Researcher: The target is a DUF721 domain-containing protein, or possibly one domain of it: MLDGLLESVIAELGAGQKLAECRARMVWEEAVGPALAQHARPLRVRRGQLEIAVPSAVWRTQLSFMQQDIIARINQLLGSEVVKGLRLLNQTESEDV

The starting antibody Fv, numbered sequentially along each chain: VH: QVQLVQSGGEVKKPGASVKVSCKASGYTPDISLSSWVRQAPGQGLEWMGWILVGHDFTNYEQKFQGRVTMTTDTSTGTAYMELRSLTSDDTAVYYCARSIYYEEPGRYGSTMAVWGQGTTVTVSS VL: DIQLTQSPDSLAVSLGERATINCKSSQSLFHSQNNVNILAWYQQKPGQPPKLLIYWASTRASGVPDRFSGSGSGTDFTLTISSLQAEDVAVYYCQQELQSPWTFGGGTKVDIK

The predicted pose of the binder on its target:
Amino acid sequence: MLDGLLESVIAELGAGQKLAECRARMVWEEAVGPALAQHARPLRVRRGQLEIAVPSAVWRTQLSFMQQDIIARINQLLGSEVVKGLRLLNQTESEDV
Amino acid sequence: QVQLVQSGGEVKKPGASVKVSCKASGYTPDISLSSWVRQAPGQGLEWMGWILVGHDFTNYEQKFQGRVTMTTDTSTGTAYMELRSLTSDDTAVYYCARSIYYEEPGRYGSTMAVWGQGTTVTVSS
Amino acid sequence: DIQLTQSPDSLAVSLGERATINCKSSQSLFHSQNNVNILAWYQQKPGQPPKLLIYWASTRASGVPDRFSGSGSGTDFTLTISSLQAEDVAVYYCQQELQSPWTFGGGTKVDIK
């Protein structure tokens, strides 16, 4: 039966993706530098979208035009194309402590 | 409004480096890009790269990767562009440009609105 | 890379007549998050730096006369000078900032006929 094999493949894909998402958050400061990181904090990755808390509207606008450059730096540090886009949130989003 | 004043023209030999300064005076926004654009004699405009003012975040055009360094000094309001390993093909007027943030309801962005006067760099043997 | 192709390369227009400059992009210049087309038009007179005329494809920069207008979206853009004045003799460039590298069109020289 294919049920057990399919579950194993799904689990393997899910675990690998979660590990890569965790690494994307960890490399943020290296990708953008410590000064920029003070204005933009990574929250989580969902479906290839790195969600970033950016309280300043001016910073959200600026980062939106740097989006592809930031994505390239993150993925270069990761060695794979995990992050496909940035979602810039206009308020500080809660995240698990 | 911000005004940009660049350093004076320079004559260089092949293999040398040049460092052009661009001092901003007047009101400057908290966040802006400082770009460098050059123009060879009789030619069009060529974007070299930008630096996020006050940060170590740069983006250089591929042909200049490894030869160009852009920096800023926020204490003096000055941006710098250094181009190394010069050849005669680098003879040009070098412009600095500063992006200005524009905000309208539902529309946001920045554009190279303020330009320096240009710095002529001549590379000859 | 996004290539910008301007046409014509040069244009001679009588005083008071309409001048039309086209810019075609190899890719759409629409930025969906900010809902703008990231295309600018610059005017450059001999011995001077470029001067911003139009940003977001159609928004006139401060201090730019009403005779300058920009139109278009996506890949096809137009700069129109509705009534050419003597001081409008210049080279005009379109430019995109949607993605790096930022690129300029080849320029269009406008002269008085």

Modeller: The structures and outcomes here are all computed predictions about the interface, not measurements.

Researcher: Summarise what light-chain Q33L does to binding.

Modeller: Predicted binding is reduced. Light-chain Gln33, in CDR-L1, hydrogen-bonds to target Gln67. Leucine has no polar group to continue that bond, which may explain the loss, though its own position is uncertain. The starting design remains the incumbent.

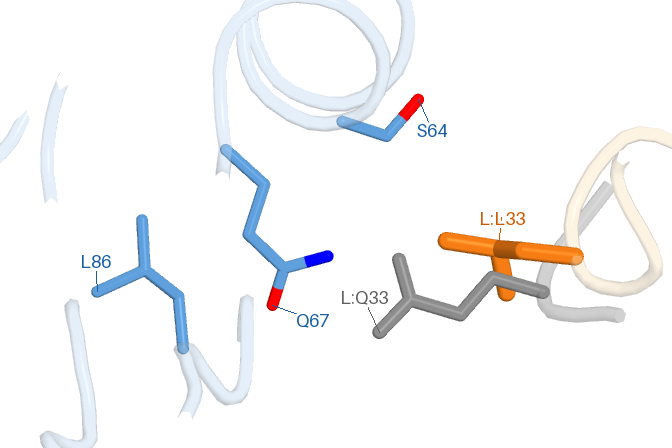
Light-chain Q33L near target Ser64, Gln67 and Leu86, with the old side chain gray, the new one orange and target residues blue. Each close-up shows one of several predicted models, with close polar atoms joined by dashes; the discussion ignores those that don't recur across predictions.

Researcher: True or false: light-chain N34H would favor binding over the incumbent.

Modeller: True, as predicted, and it is carried forward. Light-chain Asn34 hydrogen-bonds to target Ser64 and rests against Phe65. Histidine keeps both interactions and also packs against Ser64, so its ring probably adds surface without sacrificing polarity. Elsewhere, heavy-chain Trp50 gains contact with target Asp69, while heavy-chain Tyr101 loses its hydrogen bond to target Thr61.

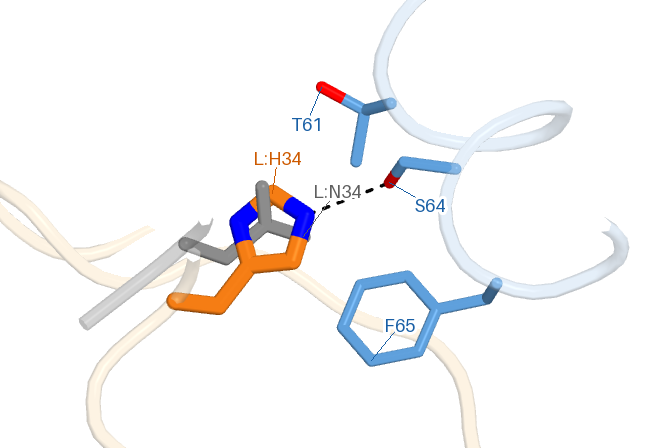
Light-chain N34H with target Thr61, Ser64 and Phe65.

Researcher: Would heavy-chain F57V bind weaker than the incumbent, or stronger?

Modeller: Much weaker, the prediction says. Heavy-chain Phe57, in CDR-H2, lies against target Val32, Leu36, Met66, Ile70 and Arg73, a largely hydrophobic helical surface. Valine cannot be placed reliably, and is probably too short to span that patch.

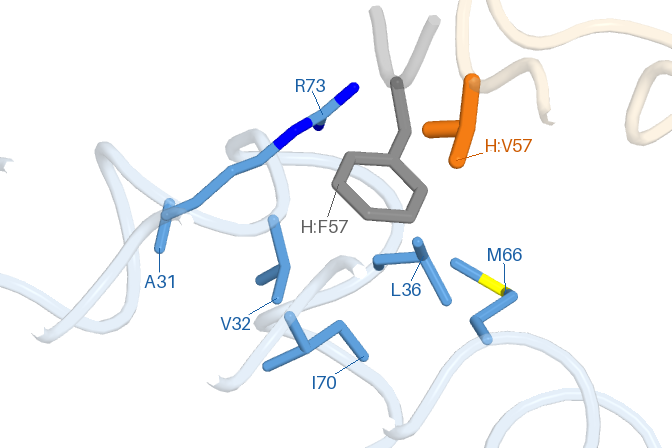
Heavy-chain F57V among target Val32, Leu36, Met66, Ile70 and Arg73.

Researcher: Will heavy-chain Y101F let the antibody engage the target more strongly?

Modeller: No, less strongly in the model. Heavy-chain Tyr101, in CDR-H3, touches target Thr61, whereas phenylalanine touches Gln62 instead. The edit removes a hydroxyl, but the incumbent already lacks the hydrogen bond to Thr61, so the contacts leave the drop largely unexplained.

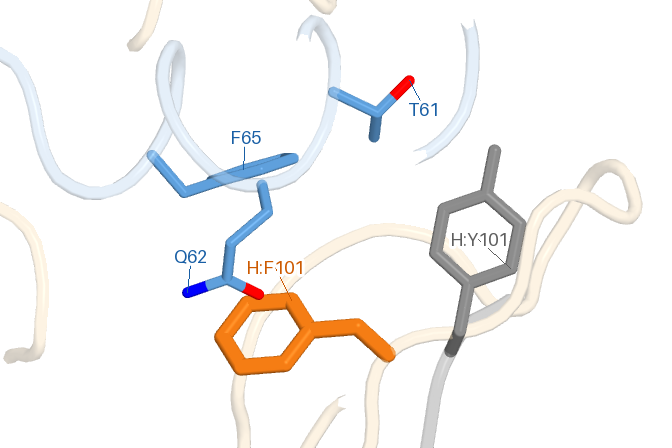
Heavy-chain Y101F with target Thr61, Gln62 and Phe65.

Researcher: What is the binding consequence of heavy-chain G109S?

Modeller: Predicted binding is essentially unaltered, so glycine stays. Heavy-chain Gly109, also in CDR-H3, only grazes target Thr61 and Phe65. Serine finds no lasting contact, and heavy-chain Tyr101 slips away from target Thr61. The added hydroxyl appears to have no partner on the target.

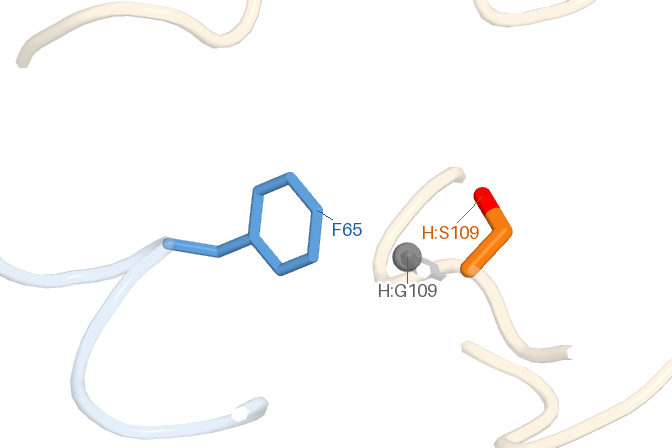
Heavy-chain G109S near target Phe65.

Researcher: True or false: heavy-chain T58V would improve on the incumbent's binding.

Modeller: False; binding is expected to be about the same, and threonine stays. Heavy-chain Thr58 hydrogen-bonds to target Arg73 through its backbone, and valine does likewise. That is probably why replacing the side-chain hydroxyl with a methyl matters so little.

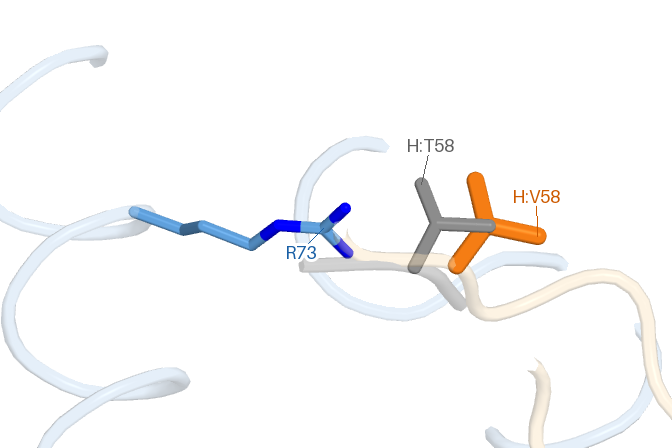
Heavy-chain T58V with target Arg73.

Researcher: Would heavy-chain L52I bind weaker or stronger?

Modeller: Far weaker, by prediction. Heavy-chain Leu52, in CDR-H2, nestles against target Leu36 and Trp59, while isoleucine has no dependable placement. The two are equally large and similarly hydrophobic, but isoleucine branches closer to the backbone, which suggests that shape matters here.

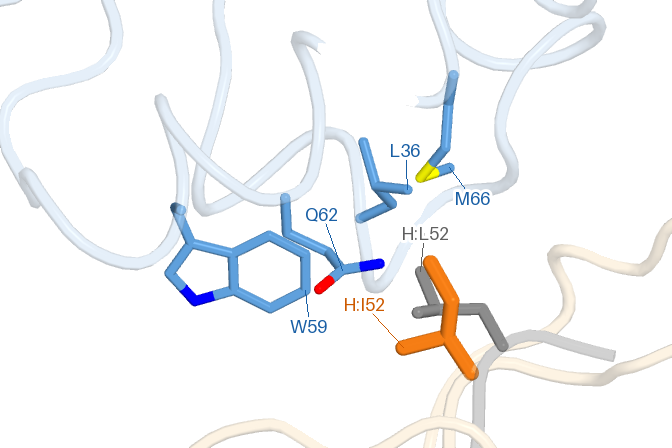
Heavy-chain L52I with target Leu36, Trp59, Gln62 and Met66.

Researcher: Will heavy-chain H55Y give a stronger hold on the target?

Modeller: Yes, a stronger one is predicted, and this becomes the incumbent. Heavy-chain His55 contacts target Ala35, Leu36 and Trp59 and hydrogen-bonds to the Leu36 backbone. Tyrosine keeps that packing and gives up the backbone bond, but reaches target His39, both touching it and hydrogen-bonding to it. The longer aromatic side chain seems to suit a hydrophobic patch with a polar partner at its edge.

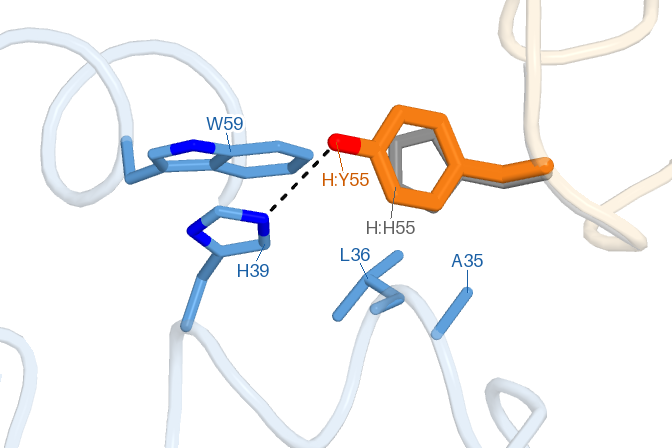
Heavy-chain H55Y with target Ala35, Leu36, His39 and Trp59.

Researcher: Summarise the effect of heavy-chain L33W.

Modeller: Reduced binding is predicted. Heavy-chain Leu33, in CDR-H1, just brushes target Gln62, while tryptophan reaches Phe65 and Met66. Those look like suitable partners, so the contacts do not explain the loss. The bulky ring may crowd its neighbours.

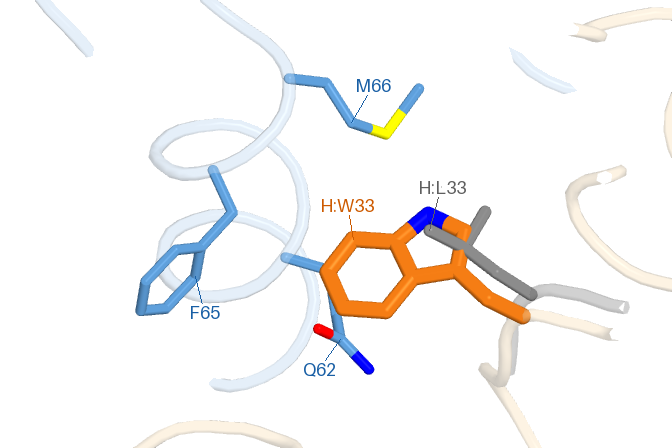
Heavy-chain L33W with target Gln62, Phe65 and Met66.

Researcher: True or false: heavy-chain N59V would favor binding.

Modeller: True in the model, and the edit joins the incumbent. Heavy-chain Asn59, in CDR-H2, hydrogen-bonds to target Asp69; valine simply sits against it. Heavy-chain Phe57 also loses touch with target Leu36. The gain is not obvious from these changes, but an exposed hydrogen bond competes with water and may be worth less than a snug fit.

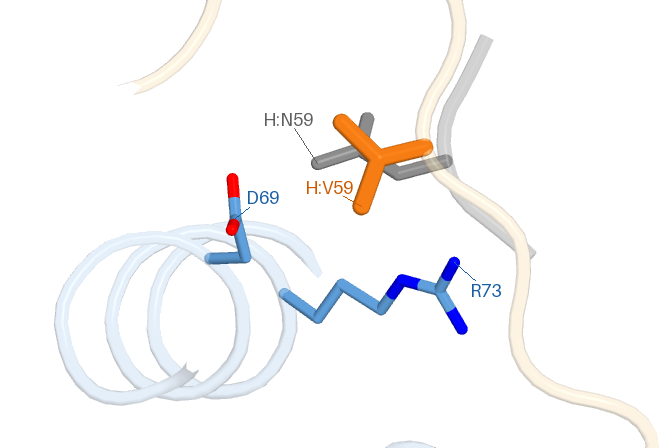
Heavy-chain N59V with target Asp69 and Arg73.

Researcher: Would heavy-chain L52H be weaker than the incumbent, or stronger?

Modeller: Much weaker, as computed. Heavy-chain Leu52 now contacts target Leu36, Trp59, Gln62 and Met66. Histidine retains only Trp59 and Met66, and heavy-chain Tyr55 loses its hydrogen bond to target His39. A flat, polar ring probably fits this mostly nonpolar site badly and disturbs the loop around it.

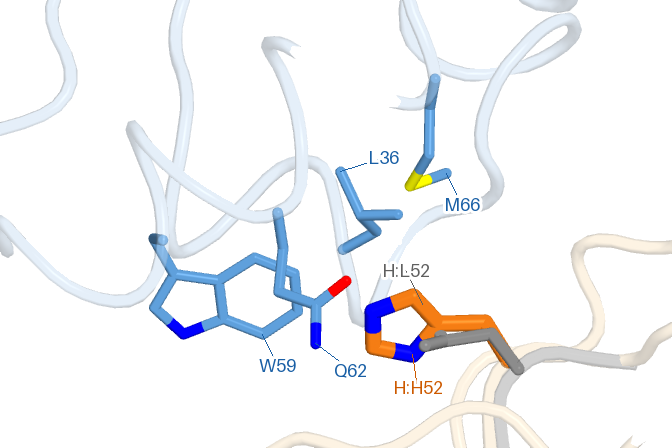
Heavy-chain L52H with target Leu36, Trp59, Gln62 and Met66.

Researcher: Will light-chain S100T make the antibody engage more strongly?

Modeller: No, about as strongly by prediction, so serine stays. Light-chain Ser100, in CDR-L3, hydrogen-bonds to target Asp69. Threonine preserves the bond and adds some packing against the same residue. Either hydroxyl appears to serve, with the extra methyl contributing little.

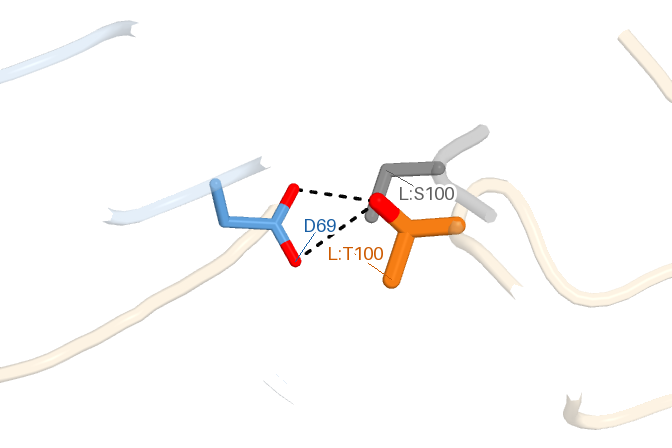
Light-chain S100T with target Asp69.

Researcher: What does heavy-chain V59I do to binding?

Modeller: Modelled binding hardly changes, and valine stays. Both side chains lie against target Asp69, so the extra carbon finds no new partner. Heavy-chain Leu52 loses contact with target Met66, and light-chain His34 with target Thr61, at no evident net cost.

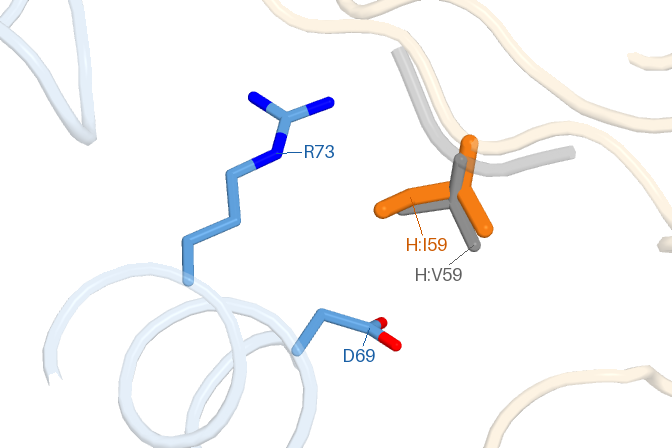
Heavy-chain V59I with target Asp69 and Arg73.

Researcher: True or false: heavy-chain L52W would favor binding relative to the incumbent.

Modeller: False; it is predicted to disfavor binding. Tryptophan keeps leucine's contacts with target Leu36, Trp59, Gln62 and Met66 and adds Leu63, while light-chain His34 loses target Thr61. Touching more of the target does not guarantee a better fit. Together with isoleucine and histidine, this suggests a site that prefers leucine's particular size and shape.

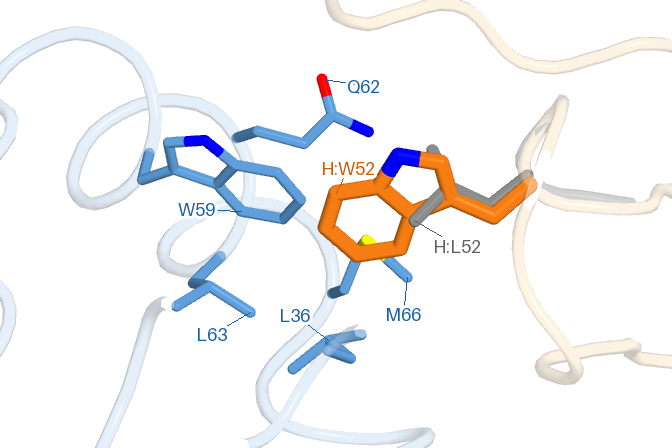
Heavy-chain L52W with target Leu36, Trp59, Gln62, Leu63 and Met66.

Researcher: Would heavy-chain Y101W bind weaker or stronger?

Modeller: Probably neither; the predictions are roughly equal, and tyrosine stays. In this incumbent, heavy-chain Tyr101 has no consistent target contact. Tryptophan reaches target Thr61, but heavy-chain Leu52 loses target Met66, and the changes may offset each other.

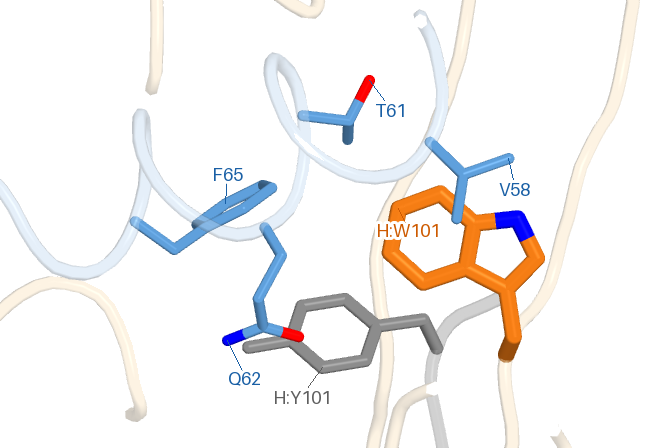
Heavy-chain Y101W with target Val58, Thr61, Gln62 and Phe65.

Researcher: Will heavy-chain I31M strengthen engagement?

Modeller: No, the expected strength is about the same, so isoleucine stays. Heavy-chain Ile31, in CDR-H1, covers target Val58, Trp59 and Gln62, and methionine covers the same residues. This spot seems to accept either a branched or a flexible hydrophobic side chain.

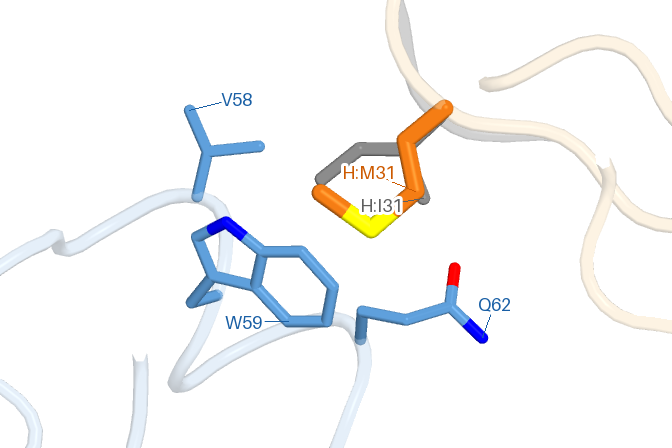
Heavy-chain I31M with target Val58, Trp59 and Gln62.

Researcher: Which design comes out best overall?

Modeller: The one with light-chain N34H and heavy-chain H55Y+N59V. Its predicted binding is far better than the starting design's, though the modelled interface is only moderately confident.

Its sequence: VH: QVQLVQSGGEVKKPGASVKVSCKASGYTPDISLSSWVRQAPGQGLEWMGWILVGYDFTVYEQKFQGRVTMTTDTSTGTAYMELRSLTSDDTAVYYCARSIYYEEPGRYGSTMAVWGQGTTVTVSS VL: DIQLTQSPDSLAVSLGERATINCKSSQSLFHSQHNVNILAWYQQKPGQPPKLLIYWASTRASGVPDRFSGSGSGTDFTLTISSLQAEDVAVYYCQQELQSPWTFGGGTKVDIK

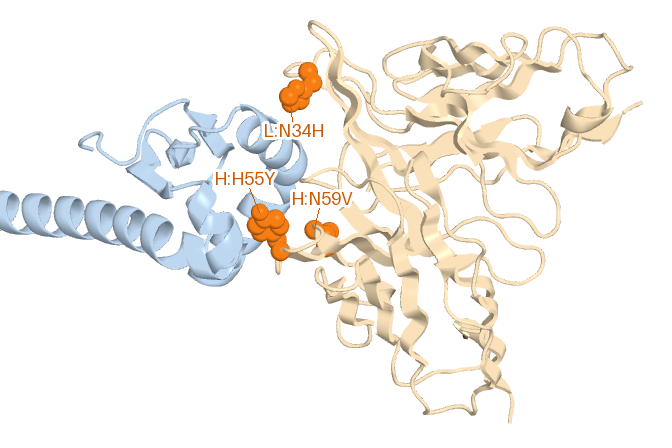
The whole final complex, with the target pale blue, the antibody pale orange and side chains that differ from the start as orange spheres.

Researcher: What does this target want from a binder?

Modeller: The predictions favor well-fitted hydrophobic side chains against its helices, led by CDR-H2. They favor phenylalanine at heavy-chain 57, over target Val32, Met66 and Ile70, and leucine at heavy-chain 52, against target Leu36, Trp59, Gln62 and Met66. Tyrosine at heavy-chain 55 extends that cover and bonds to target His39. Valine or isoleucine suits heavy-chain 59, and isoleucine or methionine suits heavy-chain 31.

On the light chain, they favor polar partners: glutamine at 33 for target Gln67, histidine at 34 for target Ser64 and Phe65, and serine or threonine at 100 for target Asp69. Heavy-chain 58 reaches target Arg73 through its backbone and accepts threonine or valine.

The predictions argue most strongly against shrinking heavy-chain Phe57 to valine or replacing heavy-chain Leu52 with isoleucine or histidine. They also disfavor tryptophan at heavy-chain 33 or 52, phenylalanine at heavy-chain 101 and leucine at light-chain 33. Added bulk is favored only where it appears to fit.